The starting design was a 75-residue minibinder against the bacterial HopJ type III effector protein.

Target sequence: MALRTFIEKLNTQPELVEFTETMAVIDNNYDFTPTEFSNGKVVNQADQNNGSCKIFAFAELNKLSVEQTLACFGQYYREDVLQNPTNDDHQNIRNFMVTGWSGIQFSSVALQLK

Starting binder: SEEEKEAKLAKFLKNTFKRIKREAEVLTKENFEKLGEQYEKVLKADNVDEKQKELDAMAKLLVRFIRESGYQKKV

Predicted structure:
Amino acid sequence: MALRTFIEKLNTQPELVEFTETMAVIDNNYDFTPTEFSNGKVVNQADQNNGSCKIFAFAELNKLSVEQTLACFGQYYREDVLQNPTNDDHQNIRNFMVTGWSGIQFSSVALQLK
Amino acid sequence: SEEEKEAKLAKFLKNTFKRIKREAEVLTKENFEKLGEQYEKVLKADNVDEKQKELDAMAKLLVRFIRESGYQKKV
Repeated sequence: MALRTFIEKLNTQPELVEFTETMAVIDNNYDFTPTEFSNGKVVNQADQNNGSCKIFAFAELNKLSVEQTLACFGQYYREDVLQNPTNDDHQNIRNFMVTGWSGIQFSSVALQLK
Repeated sequence: SEEEKEAKLAKFLKNTFKRIKREAEVLTKENFEKLGEQYEKVLKADNVDEKQKELDAMAKLLVRFIRESGYQKKV
């Protein structure tokens, strides 16, 4: 799927976005380097939680809203997190819902456009 | 309302089993047996509120088993 088409899908049909679709769009358009980053109180080492690393870097580069960024997680956001508010899995998703963009800080560049 | 609670419970149950199916490769036979035991408590609970509590426990048990498997690298 082309990058522009994917972003349009995020805008019009965010509930239909699947995590693997997001991973494919990112991997097809960017070279990924595993990178340390923080998300408020959640600290991620390089190669830890690479899905979150890719999504937050991608969303920052493309100036996505908090809600568009959450939609990129697909079923992990919609089902695992939203339908289970008292669980403690997916801490990067759950904390991003709290602190949003102000909590995100990368140590270096995770994604470079091909 | 009671009807709204039942609908939320049904959706929660559906999503829990969908997740079990998705993660089946990392769950042991003992994990499935324990999840089954917890599901029996859901079925036997007297009302929607108690069913919700038992289902929440089942979902947390599932998260624990997934974490114990060492499987976390996707997200």

All structures were modeled, so every binding effect below is a prediction, not a measurement.

On binder helix 1, K18, R19 and R22 formed salt bridges with an acidic patch comprising target E79, D80 and D89. Helix 3 lay along the target loop from T86 to D89. In the binder's tail, K74 made a backbone hydrogen bond with target G51, and V75 rested against target F19, F73 and Y76.

## Mutant 1: K60A

One would expect the K60A mutant to bind more weakly than its parent, the starting design. On helix 3, K60 had leaned on target T86, which alanine was probably too short to reach. The mutant could not be placed reliably and was dropped.

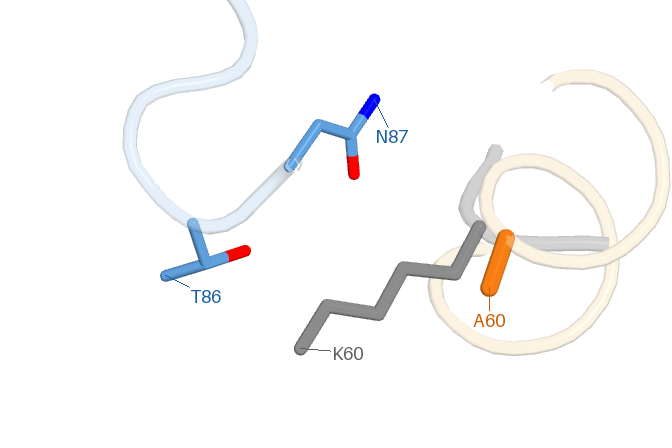
K60A near target T86 and N87, with the old side chain gray, the new one orange and target residues blue. Dashes in these pictures mark polar contacts in a single prediction; the text counts only contacts that most of the models share.

## Mutant 2: V63K

Carrying V63K, the binder was probably weaker than the parent. V63 on helix 3 had sat against target N87 and D89. No dependable pose emerged, but a long lysine may have fitted poorly there despite the nearby acids. Valine stayed.

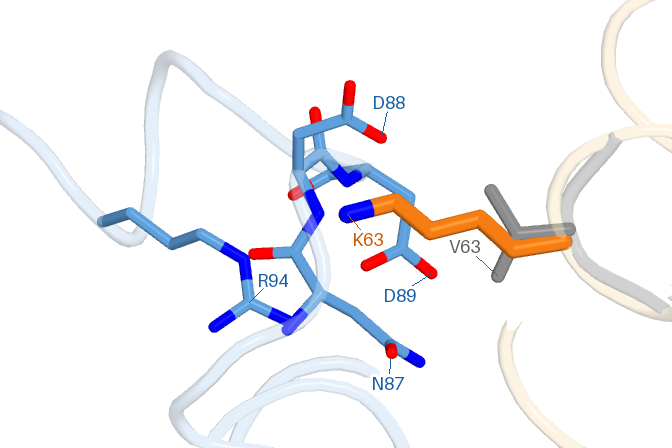
V63K overlaid on the parent's pose, with target N87, D88, D89 and R94.

## Mutant 3: R19V

R19V in the binder: likely a poorer binder than the parent. From helix 1, R19 had bridged target D80 and D89. Valine offered neither the charge nor the reach, a plausible reason why its binding mode was uncertain. Arginine was retained.

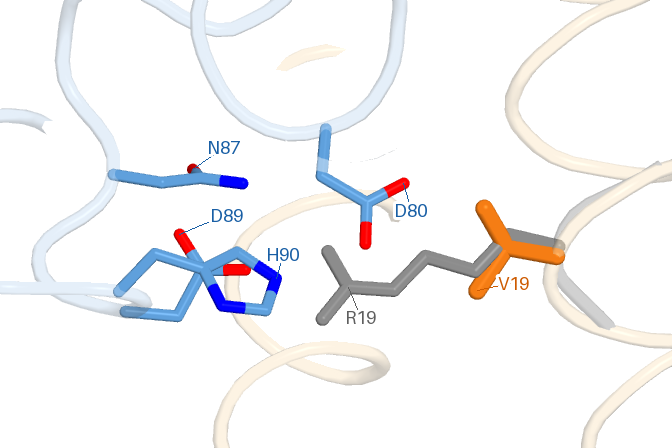
R19V overlaid on the parent's pose, with target D80, N87, D89 and H90.

## Mutant 4: F12K

For F12K, predicted binding improved greatly relative to the parent. F12 on helix 1 had only grazed target Q83 and N84, whereas lysine hydrogen-bonded to N84, apparently suiting this polar edge better than an aromatic ring. Binder K11 and N15 also gained contact with target Q83 and E79, respectively, and binder K60 bonded to the backbone of target T86. This mutant became the parent.

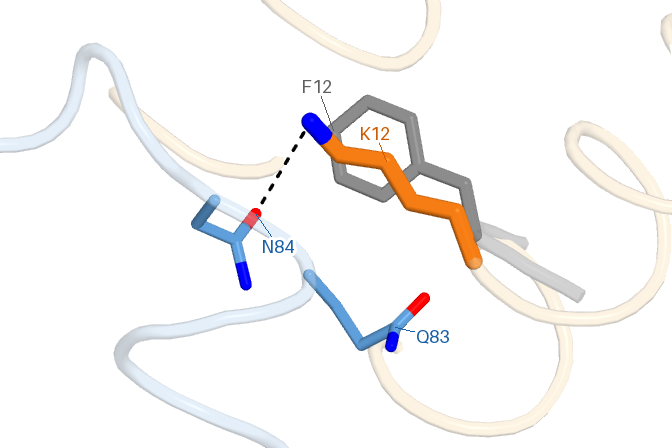
F12K beside target Q83 and N84.

## Mutant 5: A59N

One would expect the A59N mutant to bind about as tightly as the parent. A59 on helix 3 had brushed target N84 and N87, and asparagine settled against N84. However, binder K12 traded its hydrogen bond to target N84 for one to the Q83 backbone, and binder K73 lost contact with target Y76. Gains and losses may have canceled, and the edit was not kept.

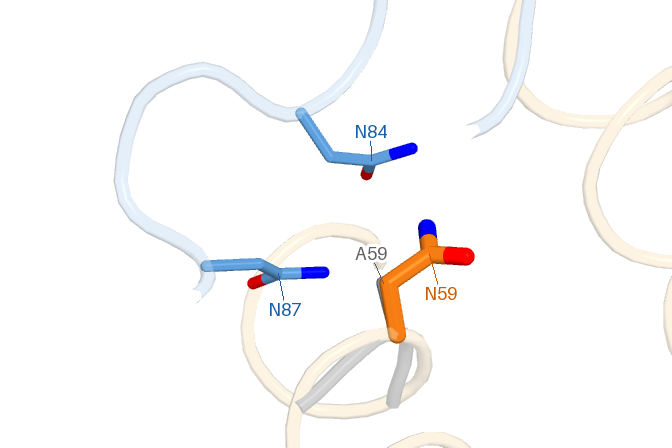
A59N beside target N84 and N87.

## Mutant 6: V75S

Carrying V75S, the binder was probably far weaker than the parent. The terminal valine had nestled among target F19, F73 and Y76, with a backbone hydrogen bond to S52. Small, polar serine presumably could not fill that aromatic pocket, and no convincing complex formed in the model.

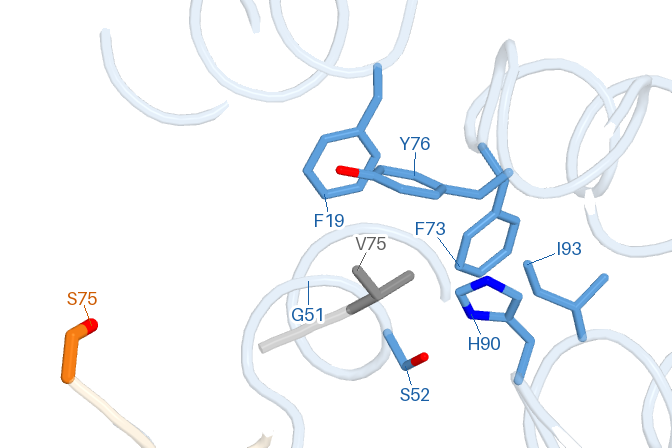
V75S overlaid on the parent's pose, with target residues including F19, F73 and Y76.

## Mutant 7: R19D and K74S

R19D and K74S in the binder: likely a much poorer binder than the parent. Binder R19 had paired with target D80 and D89, while K74 had bonded to the target backbone at D47 and G51. The mutant's placement was unresolved. Aspartate facing acids suggested repulsion, although neither edit was tested alone.

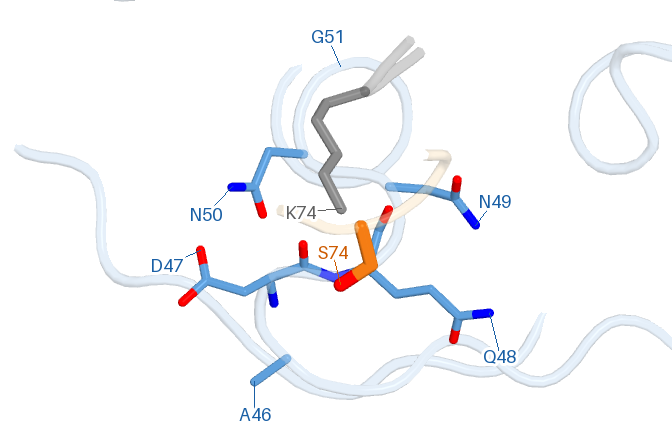
K74S overlaid on the parent's pose, with target A46 through G51.

## Mutant 8: N15Y and R22I

For N15Y with R22I, predicted binding deteriorated sharply relative to the parent. On helix 1, N15 had touched target E79, and R22 had lain against target Y76 while pairing with D80. No reliable pose remained. The missing charge, the bulky tyrosine or both could have been responsible.

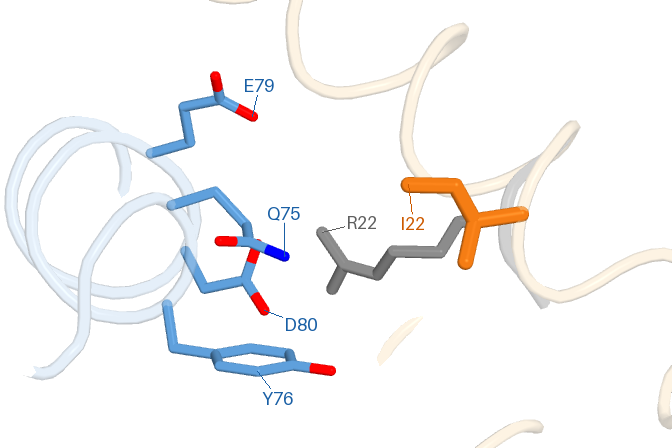
R22I overlaid on the parent's pose, with target Q75, Y76, E79 and D80.

## Mutant 9: K11E

One would expect the K11E mutant to bind more tightly than the parent. K11 on helix 1 had rested on target Q83, which glutamate scarcely reached, while binder K60 gained a hydrogen bond to target N87. The local contacts did not explain the gain, though glutamate might have steadied a lysine-rich helix. K11E joined F12K in the parent.

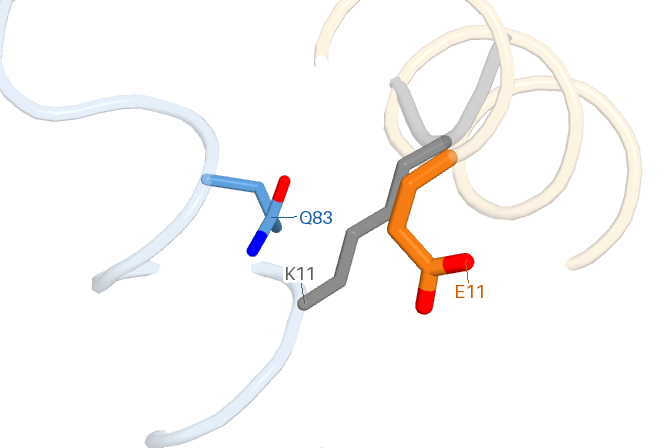
K11E beside target Q83.

## Mutant 10: K18Y

Carrying K18Y, the binder was probably weaker than the parent. K18 on helix 1 had formed a salt bridge with target E79, whereas tyrosine found no lasting contact. Losing that charge pair was the likely cost, and lysine stayed.

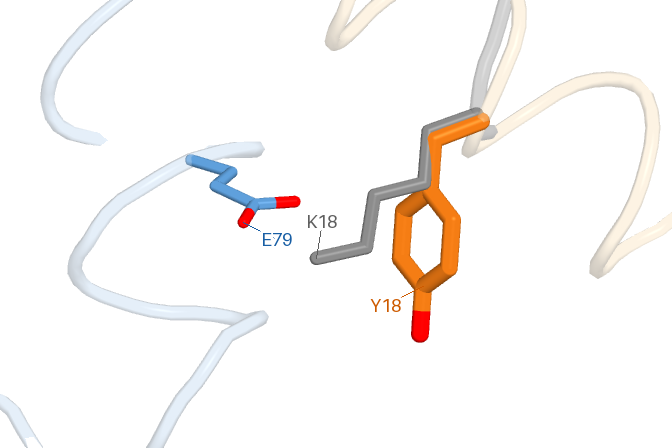
K18Y beside target E79.

## Mutant 11: R67D and K74H

R67D and K74H in the binder: likely a poorer binder than the parent. On helix 3, R67's salt bridge with target D88 gave way to an acid facing an acid. In the tail, H74 lost the backbone bond to target G51 and only skimmed the surrounding surface. Binder K60 also lost its bond to target N87. Either edit could have contributed.

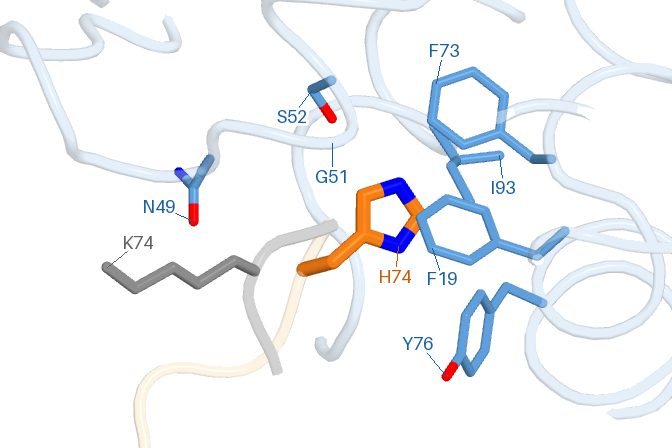
K74H with target residues including F19, N49, G51 and Y76.

## Mutant 12: A59N

For A59N, now on the parent containing E11, predicted binding was essentially unchanged. Asparagine again turned a glancing contact with target N84 into a closer one, and binder K12 again lost its bond there. The two binder side chains seemed to compete for one partner, and alanine stayed.

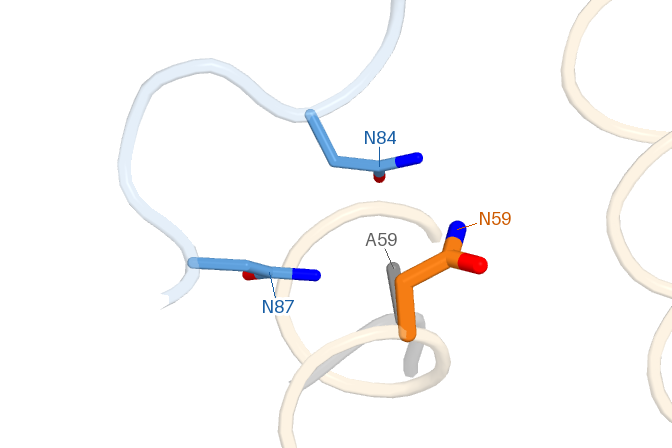
A59N with target N84 and N87.

## Mutant 13: R19K and A59N

One would expect the mutant with R19K and A59N to bind more weakly than the parent. Binder K19 preserved the salt bridges to target D80 and D89, while N59 met target N84 and binder K12 lost its bond as before. Since A59N alone had been neutral, R19K was the likelier cause. The contacts did not show why, but arginine's broad charged group may span the acids better.

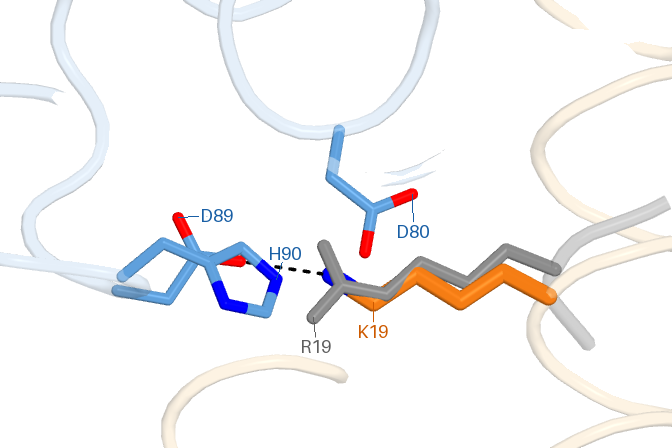
R19K with target D80, D89 and H90.

## Mutant 14: R19Y and R22Q

Carrying R19Y and R22Q, the binder was probably far weaker than the parent. Both arginines had paired with target D80, and R19 also with target D89. Neutral replacements could not make those salt bridges, which may explain why no trustworthy pose appeared. The edits' separate effects were unknown.

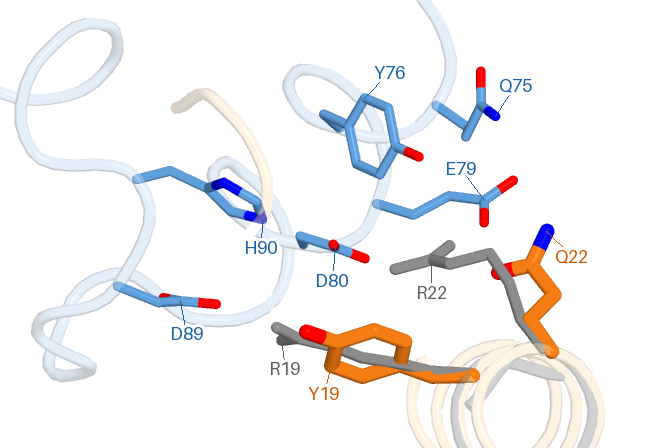
R19Y and R22Q overlaid on the parent's pose, with target residues including Y76, D80 and D89.

## Mutant 15: V75I

V75I in the binder: likely on par with the parent. Isoleucine kept contact with target F19 and Y76, exchanged F73 for H90, and added a backbone bond with S52. The pocket appeared to tolerate a larger hydrophobic residue without rewarding it, and valine stayed.

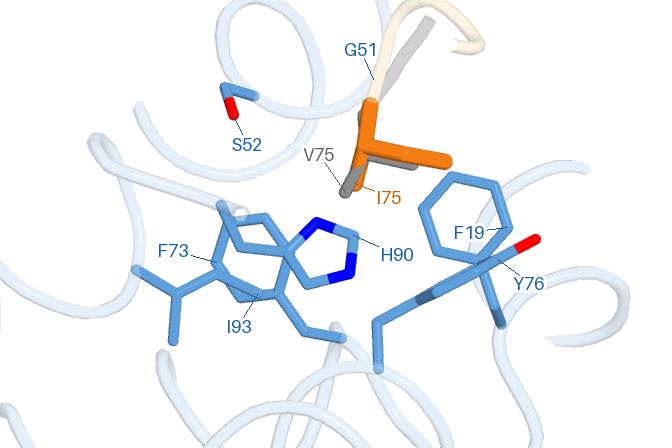
V75I with target residues including F19, S52, F73, Y76 and H90.

## Mutant 16: R22K

For R22K, predicted binding fell steeply relative to the parent. Binder R22 had combined contact with target Y76 and a salt bridge to D80. Lysine kept the charge yet yielded no well-defined complex, suggesting that arginine's flat guanidinium group was needed to engage both ring and acid.

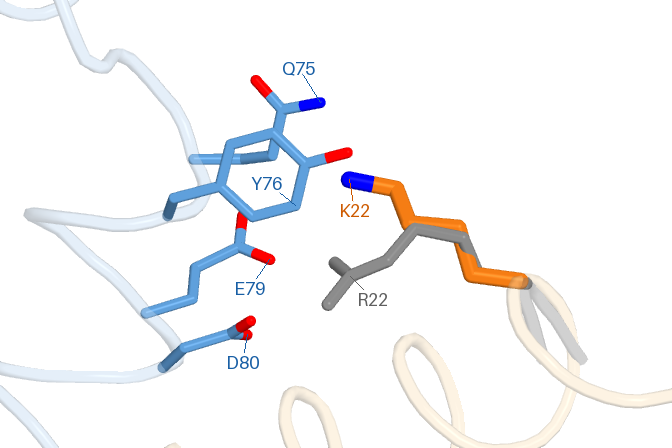
R22K overlaid on the parent's pose, with target Q75, Y76, E79 and D80.

## Mutant 17: K73P and K74P

One would expect the mutant with K73P and K74P to bind more tightly than the parent. Binder K73 had lacked a stable contact, and P73 only brushed target N49. Binder P74 kept the backbone bond to target G51, added one to S52, and pressed against F19 and Y76. Binder V75 gained contact with target G51 and moved its backbone bond from target S52 to H90. The prolines may have stiffened the tail in a suitable shape, though neither was tested alone. Both were kept.

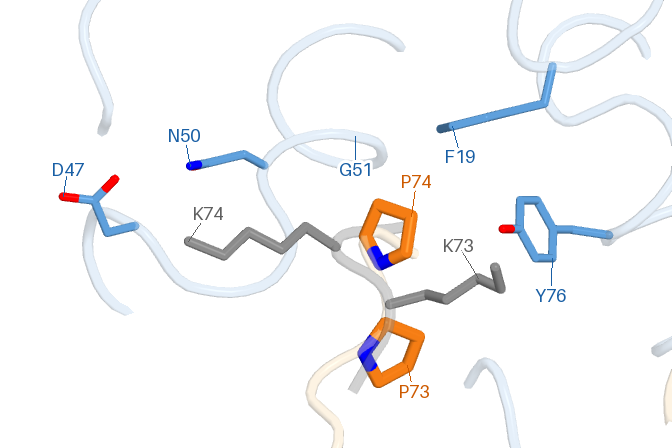
K73P and K74P with target F19, D47, N50, G51 and Y76.

## The best design

The best design carried K11E, F12K, K73P and K74P. Its interface was modeled with confidence, and it was predicted to bind far better than the start.

Final binder: SEEEKEAKLAEKLKNTFKRIKREAEVLTKENFEKLGEQYEKVLKADNVDEKQKELDAMAKLLVRFIRESGYQPPV

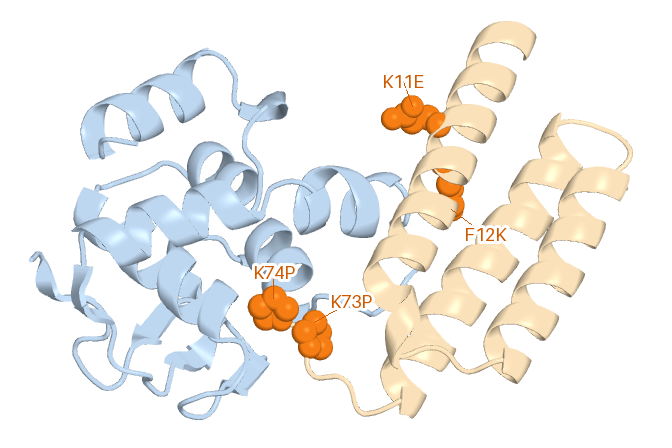
The final complex, with the target pale blue, the binder pale orange and side chains that differ from the start as orange spheres.

The predictions favored positive charges facing the target's acids: binder K18 at E79, R19 at D80 and D89, R22 at D80 and, less certainly, R67 at D88. Arginine was preferred over lysine at binder position 22 and probably at 19. Along the target's polar loop, they favored hydrogen-bonding lysines at binder positions 12 and 60 and a compact valine at 63. Glutamate did better than lysine at binder position 11, while asparagine at 59 added nothing.

At the target's aromatic pocket, the predictions favored a tail with prolines at 73 and 74, valine or isoleucine at 75, and backbone bonds to target G51 and S52. They argued against a small polar residue in that pocket, and against neutral or acidic replacements for the side chains that formed the salt bridges.